Antibody contacts on a TetR-like C-terminal domain

The binder, an antibody Fv, covers a mostly helical surface of a TetR-like C-terminal domain-containing protein from Enterobacterales. Hydrophobic side chains from several helices meet there, flanked by charged residues and the target's N-terminal tail.

Target sequence: MKGPDFSGAASLEEELTHRMTYLFHVWRDTPAGKVFTGLLIEMQSTPEAIERFRTEALIPRRIESTEIFERAKIRGEIDLETKISALLDLLYGWSWYRLLTGNLACDDDFNSTIRLIARAGRGD

Starting binder: VH: EVQLVESGGGLVQPGGSLRLSCAASGYNIALNYTHWVRQAPGKGLEWVGMIDPYKGTTRFNPNFKDRFTISADTSKNTAYLQMNSLRAEDTAVYYCATSLPSSYSLSYWGQGTLVTVSS VL: DIQMTQSPSSLSASVGDRVTITCKSSQSIFPFFFLDNSVAWYQQKPGKAPKLLIYWAFFLNSGVPSRFSGSGSGTDFTLTISSLQPEDFATYYCQQGSYYSTTFGQGTKVEIK

This is the structural model for those sequences.
């Protein structure tokens, strides 16, 4: 697997591909995937557990994740008006779907999905 | 090619001030984080802090936040470390380094600039 | 902040030896989210800047020889050199990085026996 782009000017698609490859590797090949799946399942038991997960873990991580997309706007790869929260929903939702359904392969479908997400913010 | 060049090091008396520069080329600092890391003679690496030059947001090792300030000028593609109230224990080589947006690892480093604090 | 404790502080080895350096974090580092805390390894030779070897605990930086590898999760992380070469005598640092802060281990000096 090729490492980060040394030119210092990676595209949004390249950044997302590289980061998601790492995440799927960690979920697949370490205990992290099973631990996170367990947390997702356990939080469904009460509305209070869901709210705690949202406020203490999810929202802070989504704020951090915004930085990658803001730089994509600076580079002109996505429109300034694009709702970054929608792109994050696509990325998180798709990746959790893959985790929960046991498909953490970084195959052609993985690459195609990331390309679609990276292109979703382009202007008309 | 990506390059970082520190400058501004030298000899300074205790209590003095010094400003270091980190001139970047081959990439846009507004798209990346810039870090300062120091290394006292014979000692390990110590993270000083970082800046997001686009937003101006900084983060510091708590040991330094009172006396050191990090800034950037994106039009000059340069980051700065302002060091005030210098002490002998601040004697070190100071490196700047950059991290990619999807990584918190320090991908490229400058050569370092020596700061010596002594009377 | 997450503290990183390396061991050993130093070691002596011969060319061809397998070398293992470990790093323990004060808190578990499990990346659950798209962006999360991560671990890296650096090599530093005297008078030179550190060089990134391994990022995200496992991934070999471009241009780094394949004899270097990283492993670990949770609190325990390892850098391995499968067959030590003369140019590998250096000091090695682990590093934890996050949105908020970066911390380094204290370093491990690998010396010629």

Binder residues are marked HC (heavy chain) or LC (light chain), and unmarked residues belong to the target. Numbering runs sequentially along each chain. Every structure and every effect on binding described here comes from computation, with no experimental measurement behind it.

At the start, the first light-chain loop sets LC F30, LC F32, LC F33 and LC F34 against the hydrophobic patch, while the second lies along H18 and Y22. The heavy chain meets the helix carrying E67, E70 and R71. Each round modifies the reference, meaning the best design so far, which is initially the starting binder.

1. With HC L31→Y and LC F58→R, computed binding goes down sharply. In the reference, HC L31 rests against R71, I74 and R75, and LC F58 against H25, V26 and T30. The variant cannot be placed reliably on the target, so there are no new contacts to show whether the larger ring or the added charge is responsible.

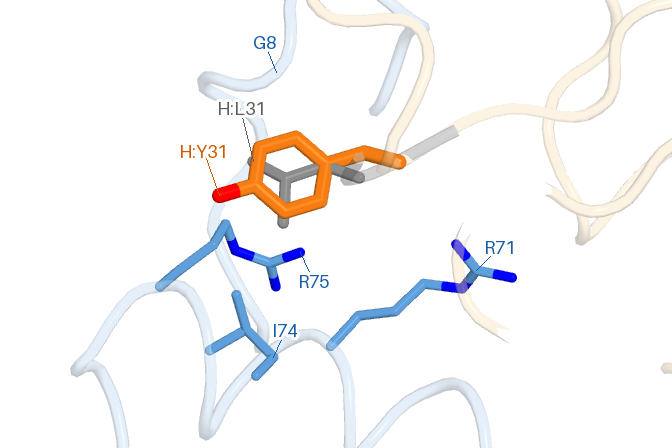
HC L31→Y is shown with target R71, I74 and R75, with the old side chain gray, the new one orange and the target residues blue. Throughout, dashed lines are the polar contacts of just the one model drawn; a bond that most other predictions lack is treated as absent in the text.

2. LC P31→L together with LC F59→Y leaves computed binding about level. The leucine keeps proline's contacts with Y22 and V26 and its backbone hydrogen bond to W27, and also reaches L23. The tyrosine stays against M1, H18 and Y22 and adds G3. Both seem tolerated because they preserve existing interactions, but neither is adopted in this round.

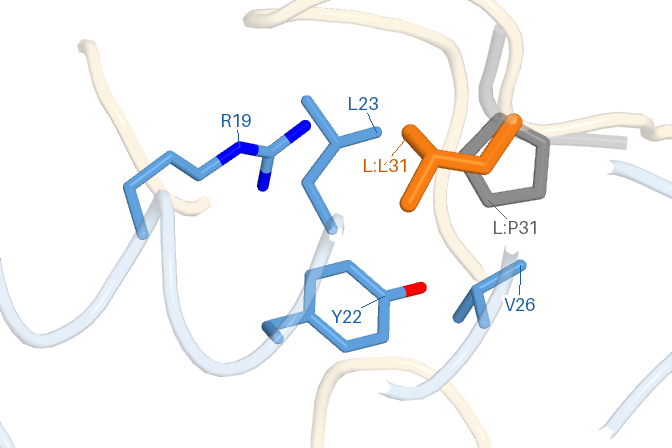
LC P31→L is shown with target Y22, L23 and V26.

3. HC Y27→R and LC Y99→R send computed binding down. HC Y27 only grazes S7, whereas the arginine hydrogen-bonds to the backbone of F6, S7 and G8. LC R99 lies against E64 as the tyrosine does, without forming a salt bridge, and HC L31 loses its packing against R71. Bonds to a probably mobile tail may not repay the cost of ordering it.

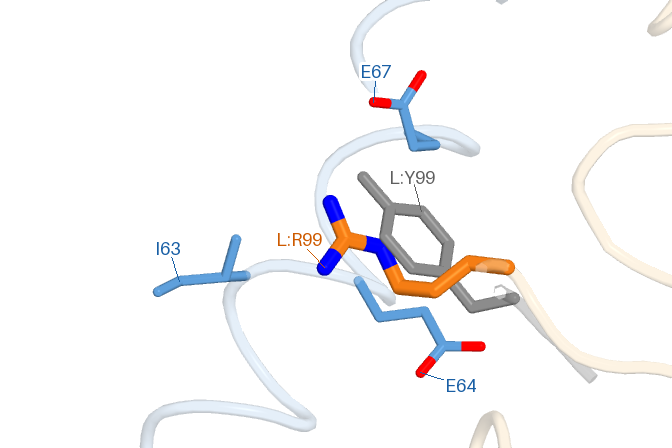
LC Y99→R is shown with target I63, E64 and E67.

4. After LC P31→W and LC F33→W, computed binding drops steeply. LC P31 normally sits against Y22 and V26, and LC F33 among F36, F53, A57, L58, R61 and Y92. Two tryptophans may overcrowd this closely fitted loop, though the variant gives no dependable structure in which to check that.

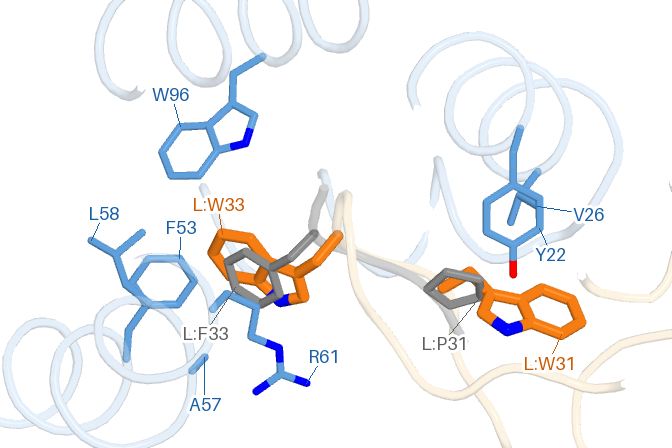
LC P31→W and LC F33→W are shown with target Y22, V26, F53, L58 and R61.

5. Pairing LC F30→I with LC F32→L makes little difference to computed binding. The isoleucine keeps A32 but loses the target's P31. The leucine retains the ring's contacts with A32, V35 and F36 and gains a backbone hydrogen bond to W27. Neither position appears to need an aromatic ring, and the reference stays as it is.

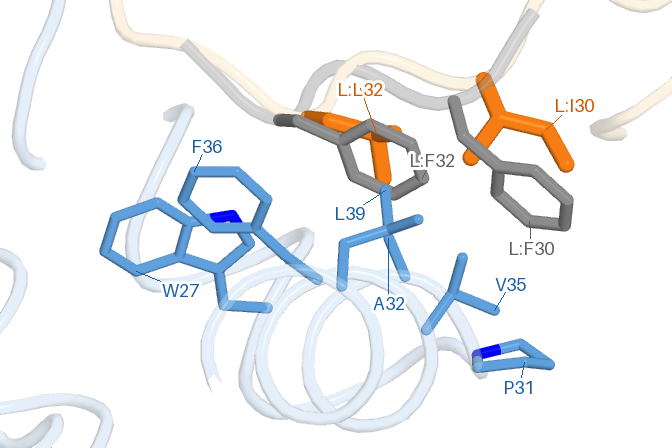
LC F30→I and LC F32→L are shown with target W27, P31, A32, V35 and F36.

6. This round makes HC Y104→S and LC F33→M, and computed binding goes down. The serine gives up a marginal contact with E64. The methionine keeps most of the phenylalanine's neighbours but trades F53 for W96. A flexible chain probably fills this aromatic pocket less well than a flat ring, although the heavy-chain change may also contribute.

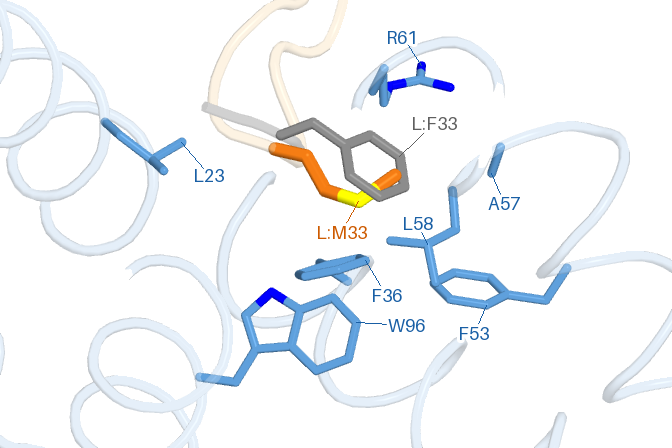
LC F33→M is shown with target F36, F53, L58 and W96.

7. When HC Y54→I accompanies LC F32→V, computed binding falls. The isoleucine keeps I74 and adds R71, but neighbouring HC K55 loses its salt bridge to E70. The valine gains the backbone bond to W27, as leucine does, yet no longer reaches V35. The shorter side chain, the lost ion pair or both could account for the decline.

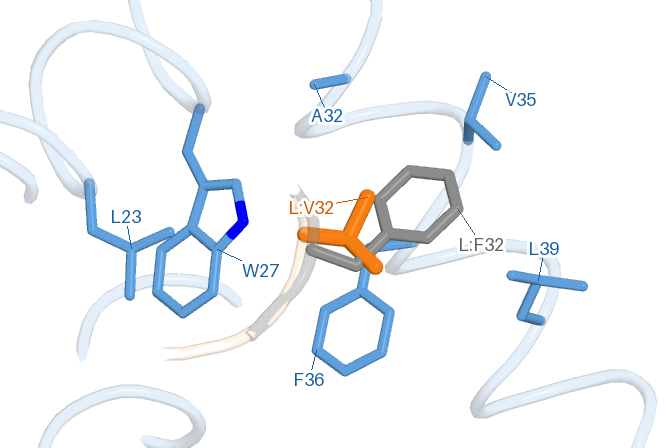
LC F32→V is shown with target W27, A32, V35 and F36.

8. Combining HC L100→Y and LC Y55→S brings computed binding down. The new tyrosine exchanges leucine's contact with P4 for F6 and A10, and bonds to the A10 backbone. The serine loses the packing of LC Y55 against G3, P4 and H18, along with its hydrogen bond to H18. Removing those framework contacts looks the likelier cost.

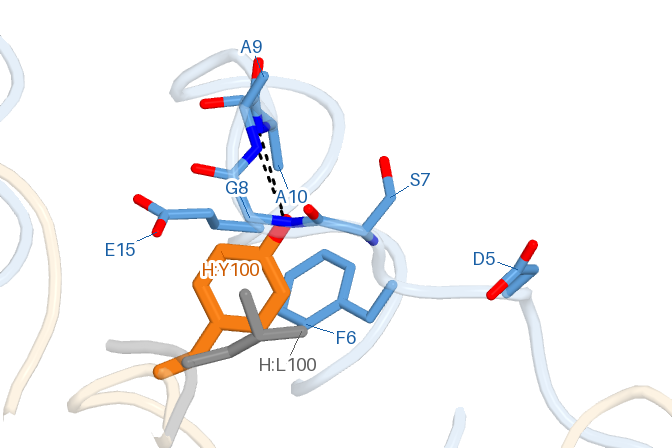
HC L100→Y is shown with target F6, A10 and E15.

9. With HC S102→K and LC D36→N, computed binding goes down by a large margin. The lysine keeps the backbone bond to R19, leaves I68 and forms a salt bridge with E67, but also brings its positive charge close to R71. The neutral asparagine gives up the salt bridge to R61. Nearby, LC F32 loses A32, LC F33 loses F36 and LC F34 trades L16 for L88, suggesting that the altered charges disturb the seating of the hydrophobic loop.

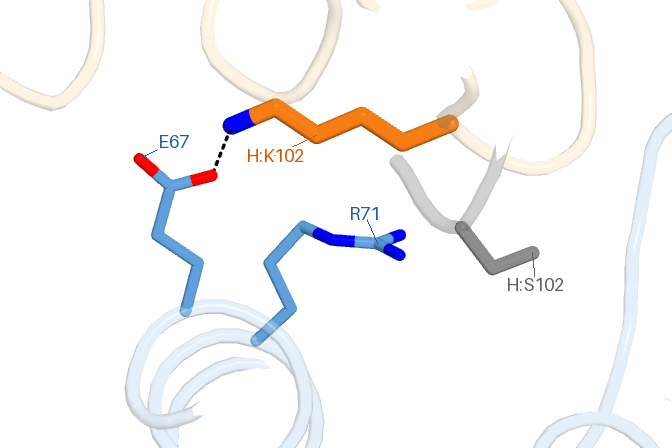
HC S102→K is shown with target E67 and R71, with the old binder overlaid on the new pose.

10. HC L31→V and HC Y54→Q lower computed binding. The glutamine still touches I74, as the tyrosine does. The valine, however, loses leucine's packing against R71, I74 and R75 and its backbone bond to R71, and meets A9 instead. A short, beta-branched side chain seems less able to hold this end of the helix.

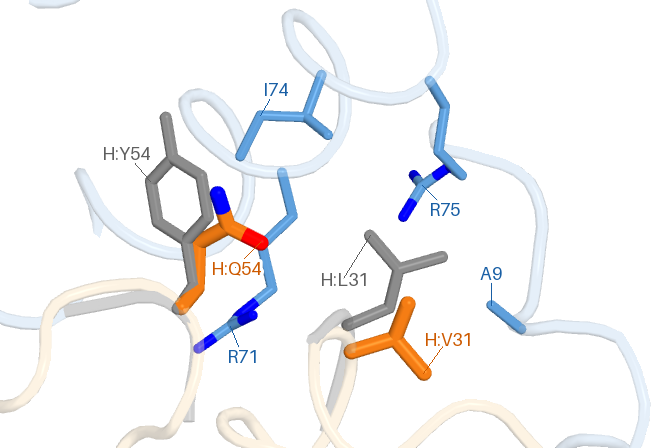
HC L31→V and HC Y54→Q are shown with target A9, R71, I74 and R75.

11. The changes are HC L31→M and LC F33→L, and computed binding goes down. The methionine stays against R71 and R75 but loses I74 and the backbone bond. The leucine gives up F53, A57 and Y92 while picking up W96. Both replacements are hydrophobic, so shape apparently matters at one or both sites.

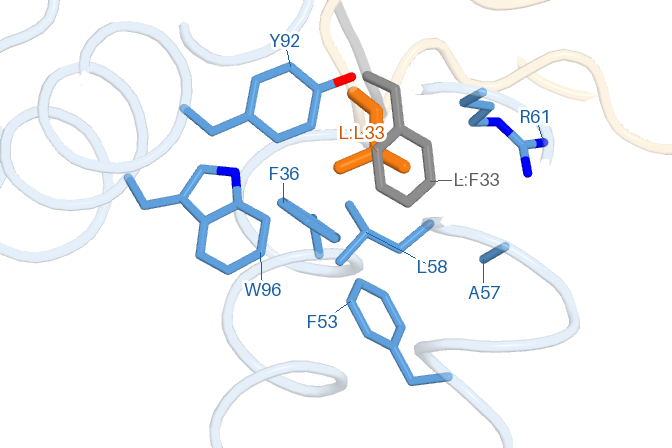
LC F33→L is shown with target F36, F53, A57, Y92 and W96.

12. HC L31→Y with LC F33→Y takes computed binding far down. No trustworthy arrangement of the complex emerges, so contacts cannot explain the loss. Burying a hydroxyl among F36, F53 and L58 could be costly, but HC L31→Y also features in the similar result of round 1 and is equally suspect.

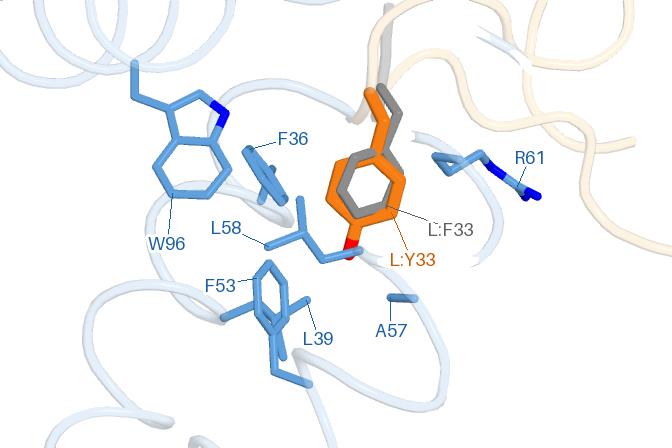
LC F33→Y is shown with target F36, F53, L58 and R61.

13. Following HC L100→A and LC F30→D, computed binding declines. The alanine touches F6 where leucine meets P4, and the aspartate keeps A32 but loses the target's P31. New contacts from HC Y108 to S7 and LC L60 to K2 do not compensate. Both changes remove nonpolar surface, which is a plausible cause.

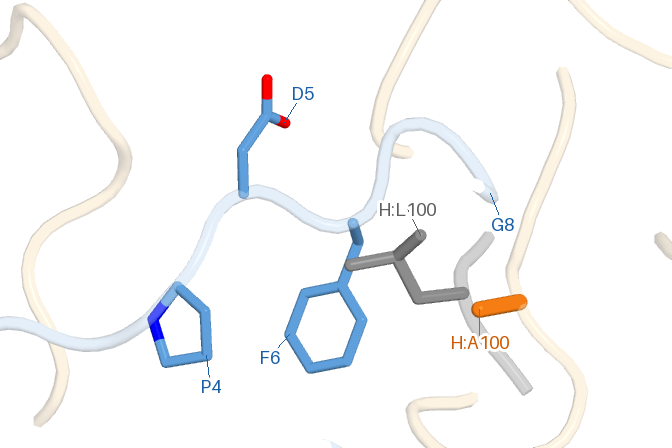
HC L100→A is shown with target P4, D5 and F6.

14. With HC Y33→W and LC F59→Y, computed binding goes up, and this design becomes the reference. HC Y33 only brushes E67, and the tryptophan lightly touches E67 and R71. LC Y59 keeps M1, H18 and Y22, adds G3 and hydrogen-bonds to the Y22 backbone, which a phenylalanine side chain cannot do. Meanwhile HC P101 leaves R71 and LC F34 loses its backbone bond to R19. The bond to Y22 may help, but the same tyrosine shows neither that bond nor a gain in round 2, so the credit belongs to the pair.

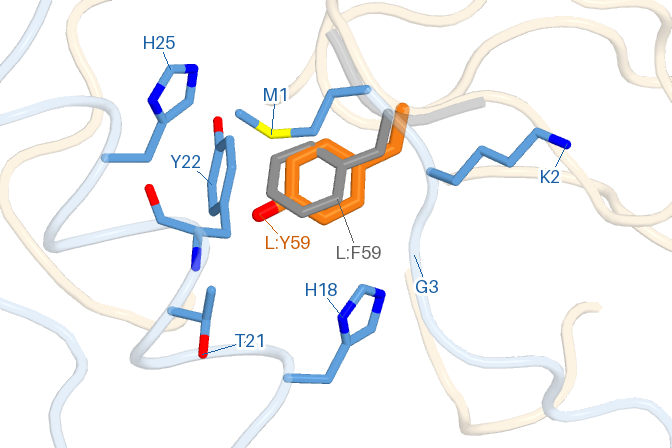
LC F59→Y is shown with target M1, G3, H18 and Y22.

15. Adding LC F32→L and LC F58→D to that reference moves computed binding up, and both are carried forward. The leucine loses L39, which the ring touches in this reference, but keeps A32, V35 and F36 and gains the backbone bond to W27. The aspartate gives up Y22 and V26, retains a backbone pairing with M1 and adds a hydrogen bond to H25. Elsewhere, HC Y104 bonds to E64, LC S62 meets D5 and HC K55 stops packing against E67. Since the leucine is part of a level result in round 5, the carboxylate's bond to histidine is an attractive explanation, though no variant isolates it.

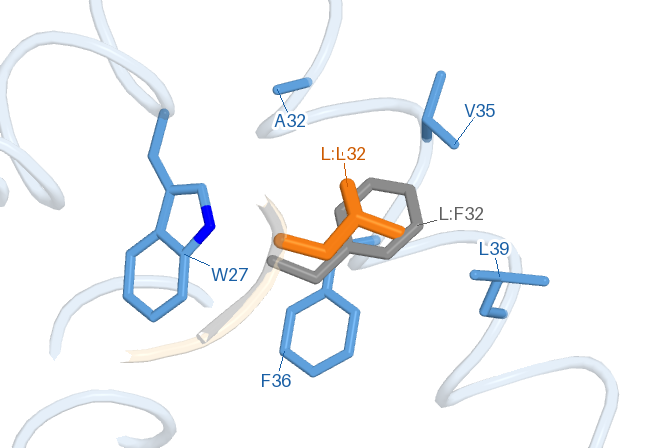
LC F32→L is shown with target W27, A32, V35, F36 and L39.

16. After HC D52→N and HC S102→G, computed binding goes down. The asparagine replaces a close approach of like charges with a hydrogen bond to E67, and HC Y54 gains contact with E70. The glycine, however, loses both of serine's hydrogen bonds to R19. Bonds that the reference now makes from HC W33 to E67 and from LC Y59 to Y22 also disappear. These losses presumably outweigh any relief of repulsion.

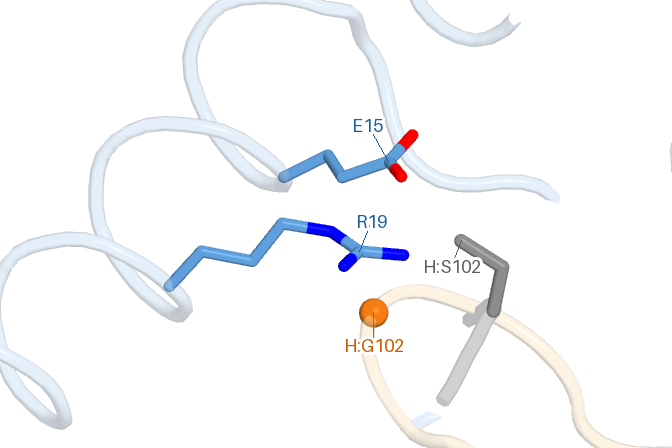
HC S102→G is shown with target E15 and R19, with the old binder overlaid on the new pose.

The best design overall is the reference from round 15, carrying HC Y33→W, LC F32→L, LC F58→D and LC F59→Y. Its computed binding is up from the start, and its interface is predicted with confidence.

Final binder: VH: EVQLVESGGGLVQPGGSLRLSCAASGYNIALNWTHWVRQAPGKGLEWVGMIDPYKGTTRFNPNFKDRFTISADTSKNTAYLQMNSLRAEDTAVYYCATSLPSSYSLSYWGQGTLVTVSS VL: DIQMTQSPSSLSASVGDRVTITCKSSQSIFPLFFLDNSVAWYQQKPGKAPKLLIYWADYLNSGVPSRFSGSGSGTDFTLTISSLQPEDFATYYCQQGSYYSTTFGQGTKVEIK

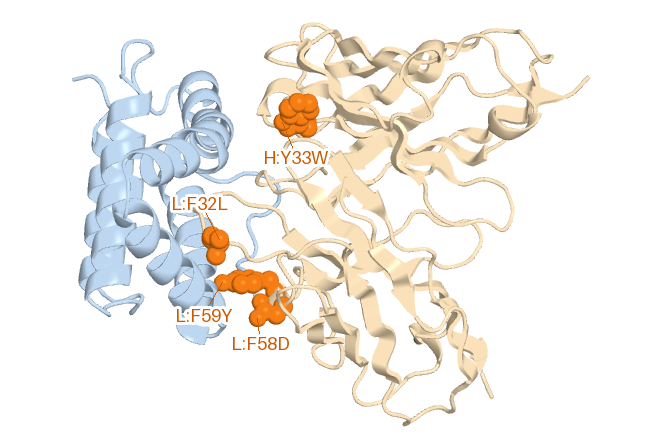
The whole final complex is shown with the target pale blue, the binder pale orange and the side chains that differ from the start as orange spheres.

Because the changes come in pairs, the target's preferences at single positions are inferences. The predictions favor a closely fitted hydrophobic loop at the centre. That means phenylalanine at LC 33, against F36, F53 and L58, since every variant replacing it lowers computed binding. Beside it, LC F34 packs extensively around L16, M20, L91 and Y92, though it is never varied. LC 32 suits leucine or phenylalanine, long enough to reach V35, and LC 30 appears best kept nonpolar.

Around this core, the predictions favor well-placed polar groups: LC D36 for R61, LC Y55 for H18, LC D58 for H25, LC Y59 for the Y22 backbone and HC S102 for R19. Along the charged helix they favor leucine at HC 31, against R71, I74 and R75, with HC W33 near E67 and HC K55 paired with E70. They argue against extra bulk at HC 31 or LC 33, against trimming side chains until they lose their partners, and against placing a positive charge beside R71 while giving up the salt bridge to R61.